# Recognition of a DUF5319 protein by a helical minibinder

A tyrosine projected from the C-terminal helix of the target, a DUF5319 domain-containing protein from Umezawaea, offering a broad ring for packing and a hydroxyl for hydrogen bonding. Variants of a 67-residue minibinder were ranked against the surface around it. All structures and outcomes here were computed, so they describe predicted interfaces that no experiment has confirmed.

Target sequence: MAEPEEDHEHPELGDEERAELVGDLSDLAVYQALLEPGGVRGIVVDCGECEEPHFHDWALLRASLEQLLHDGRMRPHEPAYDPDPSSYVTWEYCRGYADGVTASEEAR

Starting binder: MSRSRRLILEKAREAGAEYYGYLFMLSELFPGVDLTEEDIDRIAEAVKGKTPAEIVRVIAEELRRLQ

Predicted complex (target, then binder):
């Protein structure tokens, strides 16, 4: 049975790219669980084109990555309006924090 | 939020380095220590190229010394 698809010509994500994106979503869930209780609201990304940081709340970033995984569209969600910059951290920071937690627990 | 934790977060924005995540996480275990910018930079050099376990050990040793 053939189903018509509304948006067939997605930019192609290869299997490796999809696997990386699934991994990023898994990592994002861990980062949120570790950092949100301490007041971190999401991730900040520096945009070279507009020369301003973009602040992404956890849920909005997750939705953007999920949209990319399902539709192949690269456009992230609009940045938060008037964010408190002190509540956002970079992806690399999150990875360091999470690795630090793991390494500290293994040293106990 | 202490001055040193604010400083760590500011530096984490200027350079997307995992180091500041390690440093902030471990600094939470030593709340009485105030890191200067010189301390943060010195420790950054000391942990270059090290494994996660070594990074944790080096940072924890520095925080205990400054305690």

The tyrosine, Y93, shared a face of the target helix with G96, Y97, G100 and A103. In the starting model, the binder's second helix lay along this face, with further contacts from helices 1 and 4 and a loop. Each candidate carried one replacement in the parent sequence, meaning the best design up to that point.

## 1. Candidate I8L

Benchmarked against the parent sequence, the I8L variant ranked far lower for predicted binding. I8, in binder helix 1, had no steady contact with the target, yet with leucine the complex could not be modelled reliably. The contacts did not explain why moving a side-chain branch cost so much, and isoleucine was retained.

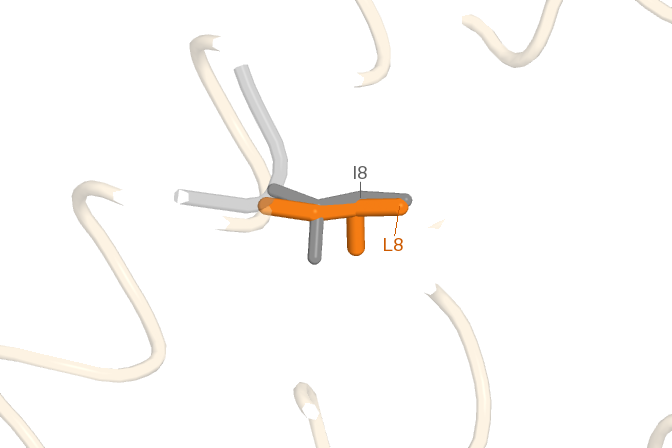
I8L laid onto the parent's pose, with the old side chain gray and the new one orange; target residues, blue in other close-ups, are too distant to be drawn. Here and below, any dashes link polar atoms that lie close in one sampled model; some don't hold up in repeat predictions, and the text doesn't count them.

## 2. Candidate G16D

The G16D form was predicted to grip the target more tightly. The glycine, in the loop before binder helix 2, had only grazed target T90 and E92, and aspartate found no lasting partner. Elsewhere, binder V56 gained packing against target G100, while binder R13 lost its packing and hydrogen bond with target P85. The benefit may have been indirect, through a less flexible loop. G16D was carried forward.

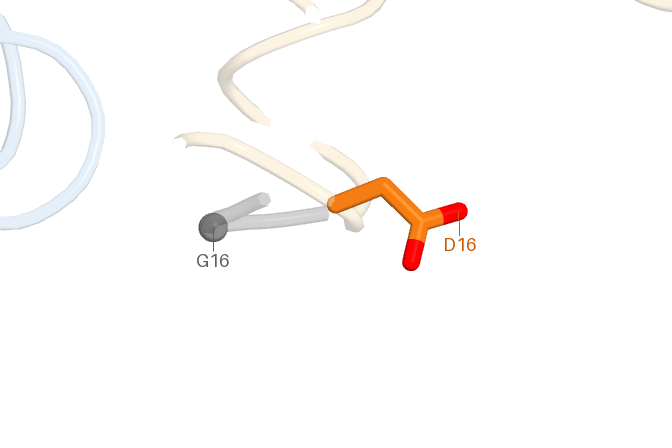
G16D, with the old binder laid onto the new pose and no target residue near enough to draw.

## 3. Candidate A15P

With A15P, the binder was expected to bind the target far more readily. Neither residue at this loop position made steady contact. However, the backbone of binder A12 gained a hydrogen bond to target T90, and binder E18 no longer sat close to the like charge of target D99. Binder A17 and V56 lost packing against target E92 and G100, respectively.

Proline restricts backbone rotation, and it may have held the loop in a shape that suited its neighbors. A15P joined G16D in the parent sequence.

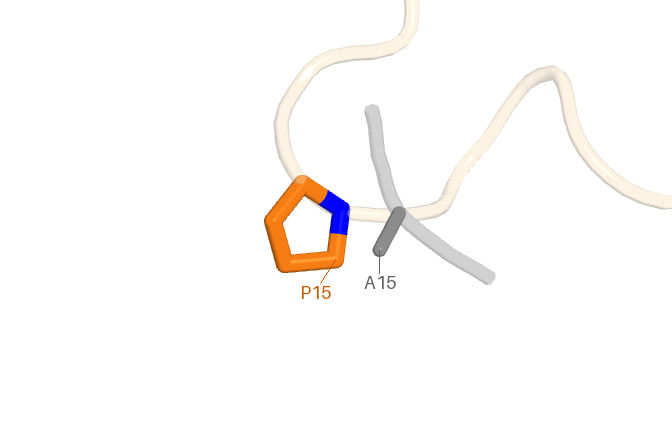
A15P, with no target residue close enough to be shown.

## 4. Candidate A53L

For A53L, predicted binding deteriorated sharply. The alanine in binder helix 4 had brushed target A103, whereas leucine reached A107, near the end of the target chain. The larger side chain may have hindered the seating of helix 4 despite the new contact. It was not kept.

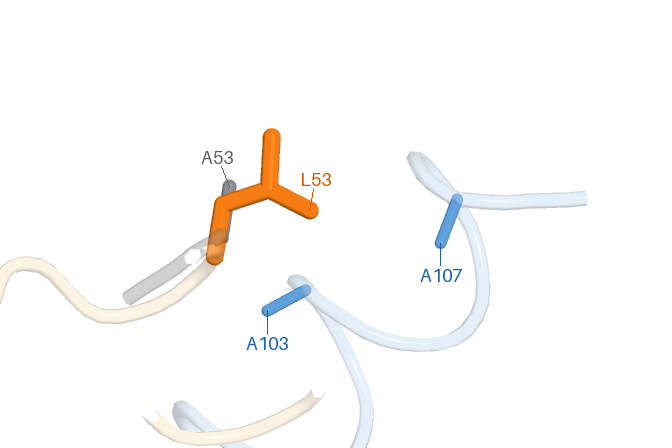
A53L beside target A103 and A107.

## 5. Candidate R13L

The R13L candidate greatly underperformed the parent sequence in the predictions. Both side chains at this loop position rested against V44, on a target strand, so the contacts left the loss unexplained. Arginine's reach or its positive charge may have mattered on this acidic target, and it stayed in place.

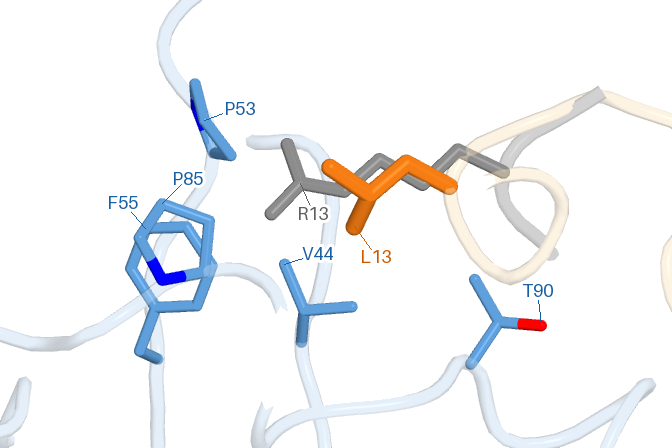
R13L among target V44, P53, F55, P85 and T90.

## 6. Candidate A17F

Compared with the parent sequence, A17F ranked far lower for computed binding. A17, in binder helix 2, had packed against target Y93, and the phenylalanine variant yielded no dependable binding arrangement. A space suited to a methyl group probably could not admit a ring. Alanine was retained.

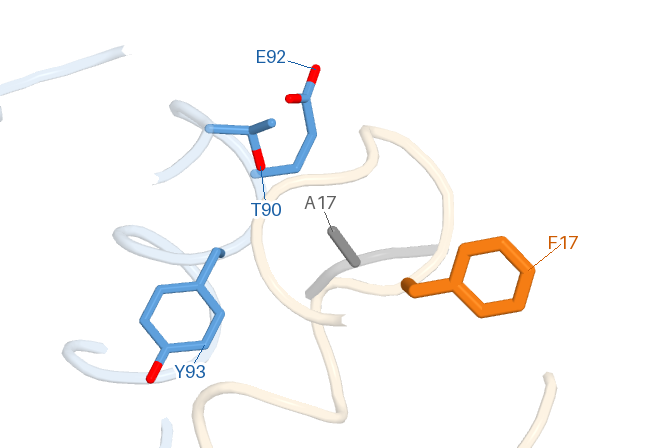
A17F laid onto the parent's pose, with target T90, E92 and Y93.

## 7. Candidate Y22G

The Y22G form was modelled as holding the target much less tightly. From binder helix 2, Y22 had covered target G96, D99 and G100, while glycine only skimmed G96 and Y97. The hydrogen bond from binder A12 to target T90 disappeared, binder E28 lost its packing against target Y97, and binder E18 again approached target D99.

Glycines leave a helix's backbone exposed, and the tyrosine ring probably filled the shallow hollow over G96 and G100. The replacement was dropped.

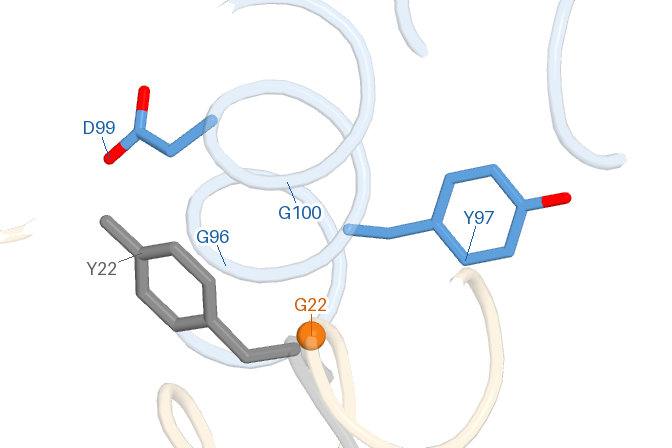
Y22G opposite target G96, Y97, D99 and G100.

## 8. Candidate Y22S

Carrying Y22S, the binder was predicted to bind far less readily. Serine lay against target G96 and hydrogen-bonded to its backbone through both side chain and main chain, but lacked tyrosine's contacts with D99 and G100. Binder L26 now met target G100, and binder V56 met D99. As before, binder E18 neared D99 and binder E28 lost packing against target Y97. New hydrogen bonds apparently could not make up for the ring, so Y22 remained.

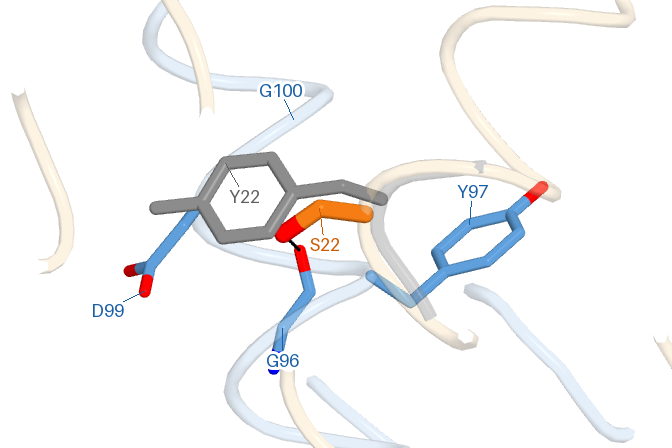
Y22S with target G96, Y97, D99 and G100.

## 9. Candidate E28L

Computed binding deteriorated with E28L. Glutamate, in binder helix 2, had both packed against target Y97 and formed a hydrogen bond with it, whereas leucine made only glancing contact. A carboxylate can accept a hydrogen bond from a tyrosine hydroxyl and a hydrocarbon cannot, which plausibly accounted for the decline. E28 was kept.

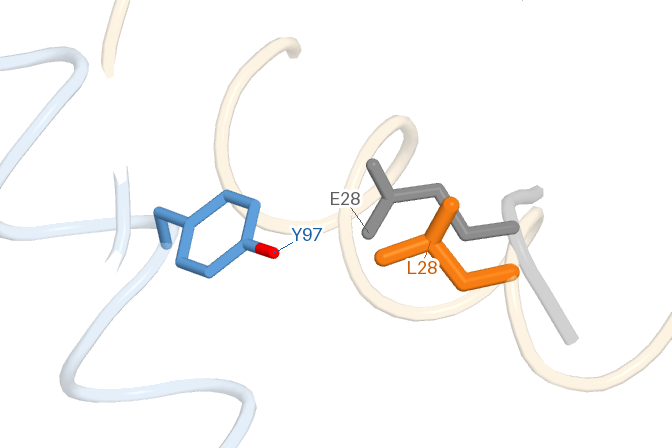
E28L next to target Y97.

## 10. Candidate M25F

In the calculations, M25F fell far short of the parent sequence. Methionine had extended from binder helix 2 to lie against target Y97, G100 and V101. With phenylalanine, the binder could not be placed with confidence. Both residues are hydrophobic, so the likely difference was shape: a flexible chain can follow a recess that excludes a rigid ring. Methionine stayed.

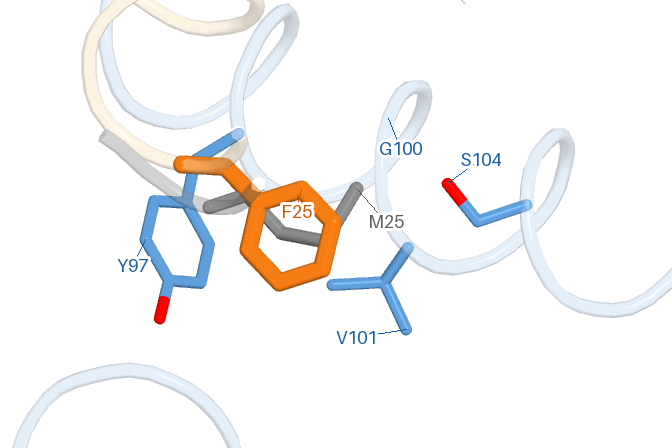
M25F among target Y97, G100, V101 and S104.

## 11. Candidate V56N

Set against the parent sequence, V56N ranked far lower for predicted binding. Valine, in binder helix 4, had contacted target A103 and S104, and the variant gave no reliable complex. Asparagine may have been costly to shield from water without partners for its amide, and it was not adopted.

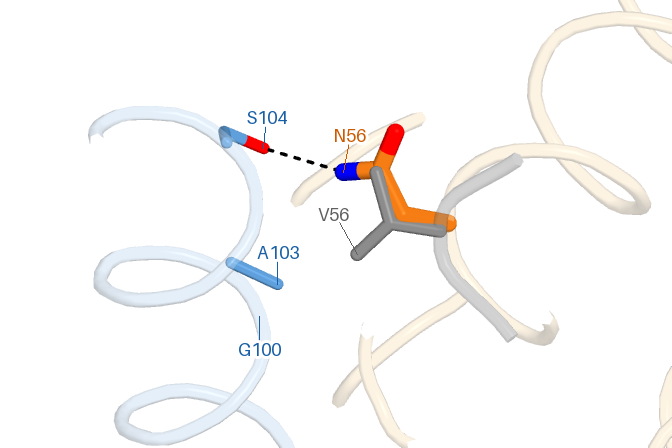
V56N facing target G100, A103 and S104.

## 12. Candidate V56T

The V56T form was expected to grip the target much more weakly. Threonine preserved the contact with target S104 but lost that with A103. Because it nearly matches valine in shape, with a hydroxyl in place of a methyl, this result and V56N together suggested a need for nonpolar surface here. Valine was retained.

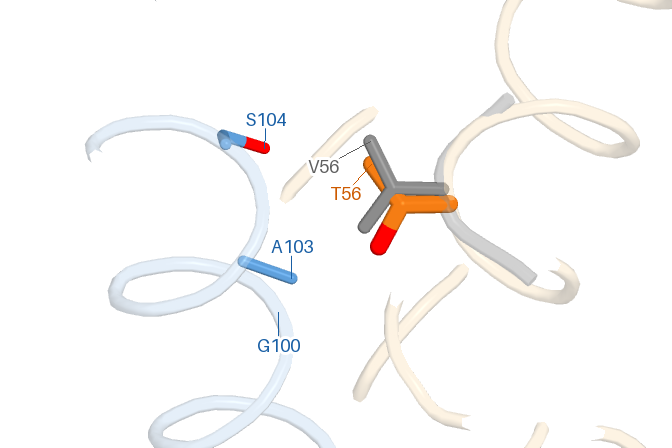
V56T beside target G100, A103 and S104.

## 13. Candidate G21N

With G21N, the modelled binder engaged the target far less readily. G21, in binder helix 2, had lightly touched target Y93, G96 and Y97, and no trustworthy pose emerged for asparagine. The absence of a side chain probably allowed the two helices to approach closely. Glycine remained in the parent sequence.

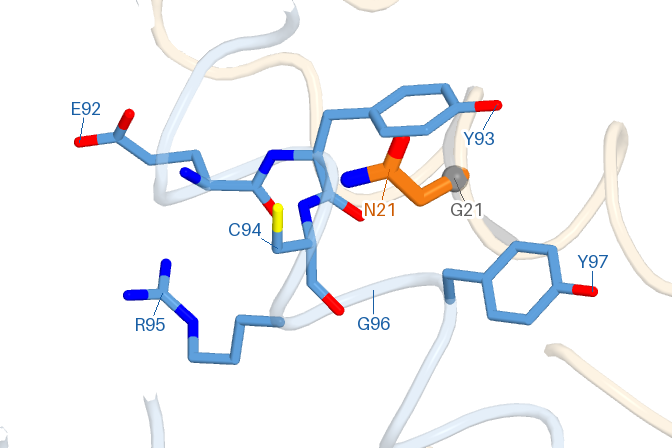
G21N laid onto the parent's pose, alongside target residues E92 through Y97.

## 14. Candidate I8L

For I8L, made this time alongside A15P and G16D, predicted binding improved. Where isoleucine had lacked steady contact, the backbone of L8 formed a hydrogen bond to target Y93. Binder R5 gained a hydrogen bond to the backbone of target G38, and binder F24 reached target L35. Binder L9 and E18 gave up packing against target Y93 and E92, respectively.

These scattered changes suggested a small repositioning of the binder. The same replacement had fared very poorly in candidate 1, so its value appeared to depend on the altered loop, though neither loop replacement could be singled out. I8L was carried forward.

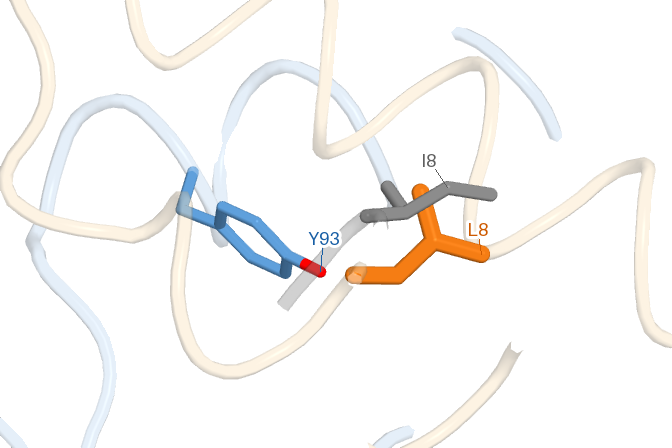
I8L near target Y93.

## 15. Candidate Y22N

The Y22N candidate was computed to perform far below the new parent sequence. Tyrosine had still spanned target G96, D99 and G100, while asparagine left the binder without a well-defined placement. A short amide presumably could not cover that flat patch, and it was rejected.

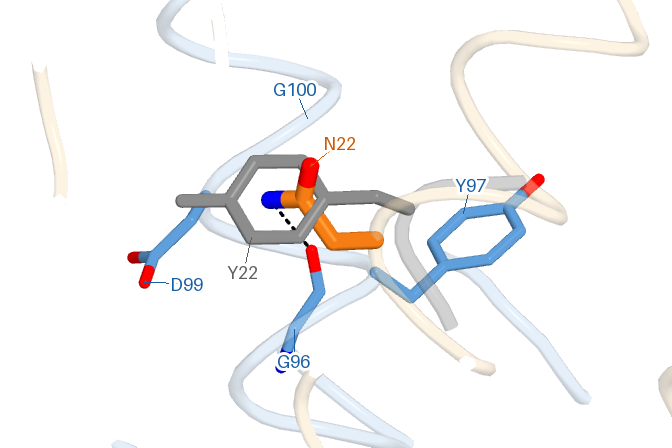
Y22N across from target G96, Y97, D99 and G100.

## 16. Candidate Y20A

Relative to the parent sequence, Y20A ranked far lower for modelled binding. Alanine, like tyrosine, packed against target Y93 from binder helix 2, but the contacts that binder R5, L8 and F24 had gained in candidate 14 vanished. Binder A12 gained a main-chain hydrogen bond with target T90, and binder E18 returned to target E92 and the vicinity of D99. The large ring may have braced the wider interface, and it was kept.

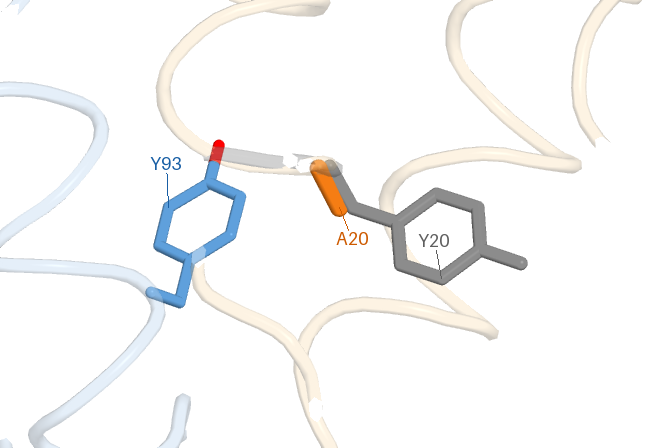
Y20A against target Y93.

## 17. Candidate Y22E

The Y22E form was predicted to hold the target far less tightly. In place of tyrosine's packing over target G96, D99 and G100, there was no credible docked arrangement. Repulsion from D99 may have contributed, but the neutral replacements had also fared badly, making loss of the ring the likelier common cause. Y22 again stayed.

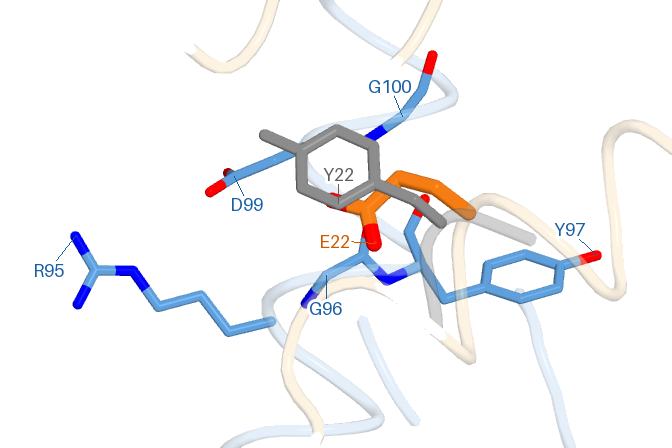
Y22E laid onto the parent's pose, with target R95, G96, Y97, D99 and G100.

## 18. Candidate E18L

With E18L, the binder was expected to bind less readily. Glutamate, early in binder helix 2, had only brushed target E92, Y93 and G96, whereas leucine packed against R95 and G96. Binder A12 gained a main-chain hydrogen bond with target T90, but binder L8 lost its bond to target Y93, and binder F24 left target L35. Closer local packing seemed to come at the expense of the overall fit, and E18 was retained.

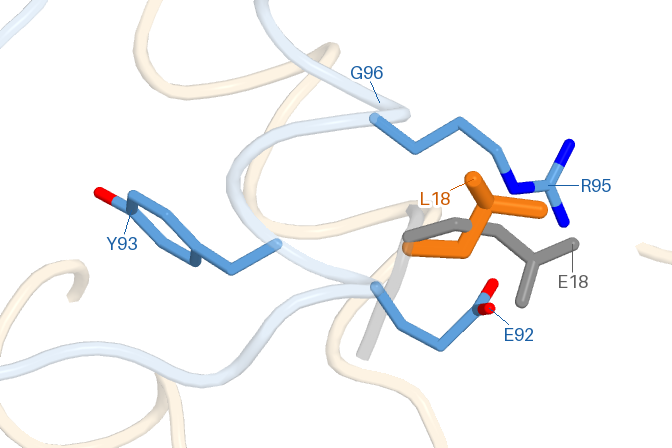
E18L among target E92, Y93, R95 and G96.

## The resulting design and the target's preferences

The best of the series was candidate 14, which combined I8L, A15P and G16D. It ranked far above the starting binder, and its interface was predicted with confidence.

Final binder: MSRSRRLLLEKAREPDAEYYGYLFMLSELFPGVDLTEEDIDRIAEAVKGKTPAEIVRVIAEELRRLQ

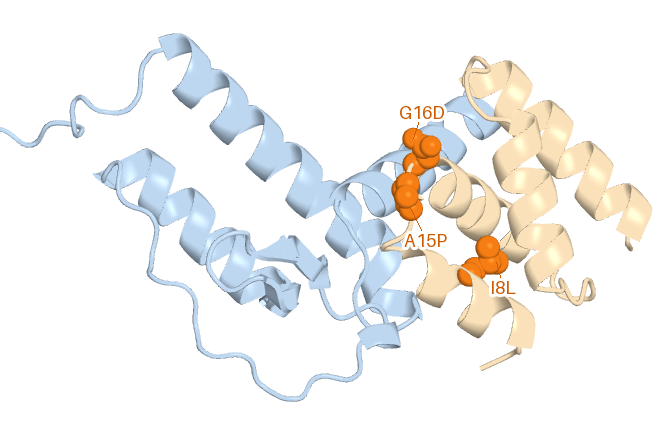
The whole final complex, with the target pale blue, the binder pale orange and the side chains changed by I8L, A15P and G16D as orange spheres.

The predictions favored a close fit between binder helix 2 and the target's tyrosines and glycines. This meant an aromatic Y22 over target G96 and G100, a flexible hydrophobic M25 beside target Y97 and V101, and a hydrogen-bonding E28 at target Y97. Around target Y93, the binder combined small residues at A12, A17 and G21 with large rings at Y20 and F24. At the margins, the models preferred binder R13 by target V44, and nonpolar V56 and compact A53 near target A103.

They also favored P15 and D16 in the binder loop, although neither made steady contact, and L8 once that loop was in place. They disfavored removing the rings at binder positions 20 and 22, adding bulk at 17, 21 or 53, placing a rigid ring at 25, making 56 polar, and exchanging the charged residues at 13, 18 or 28 for leucine.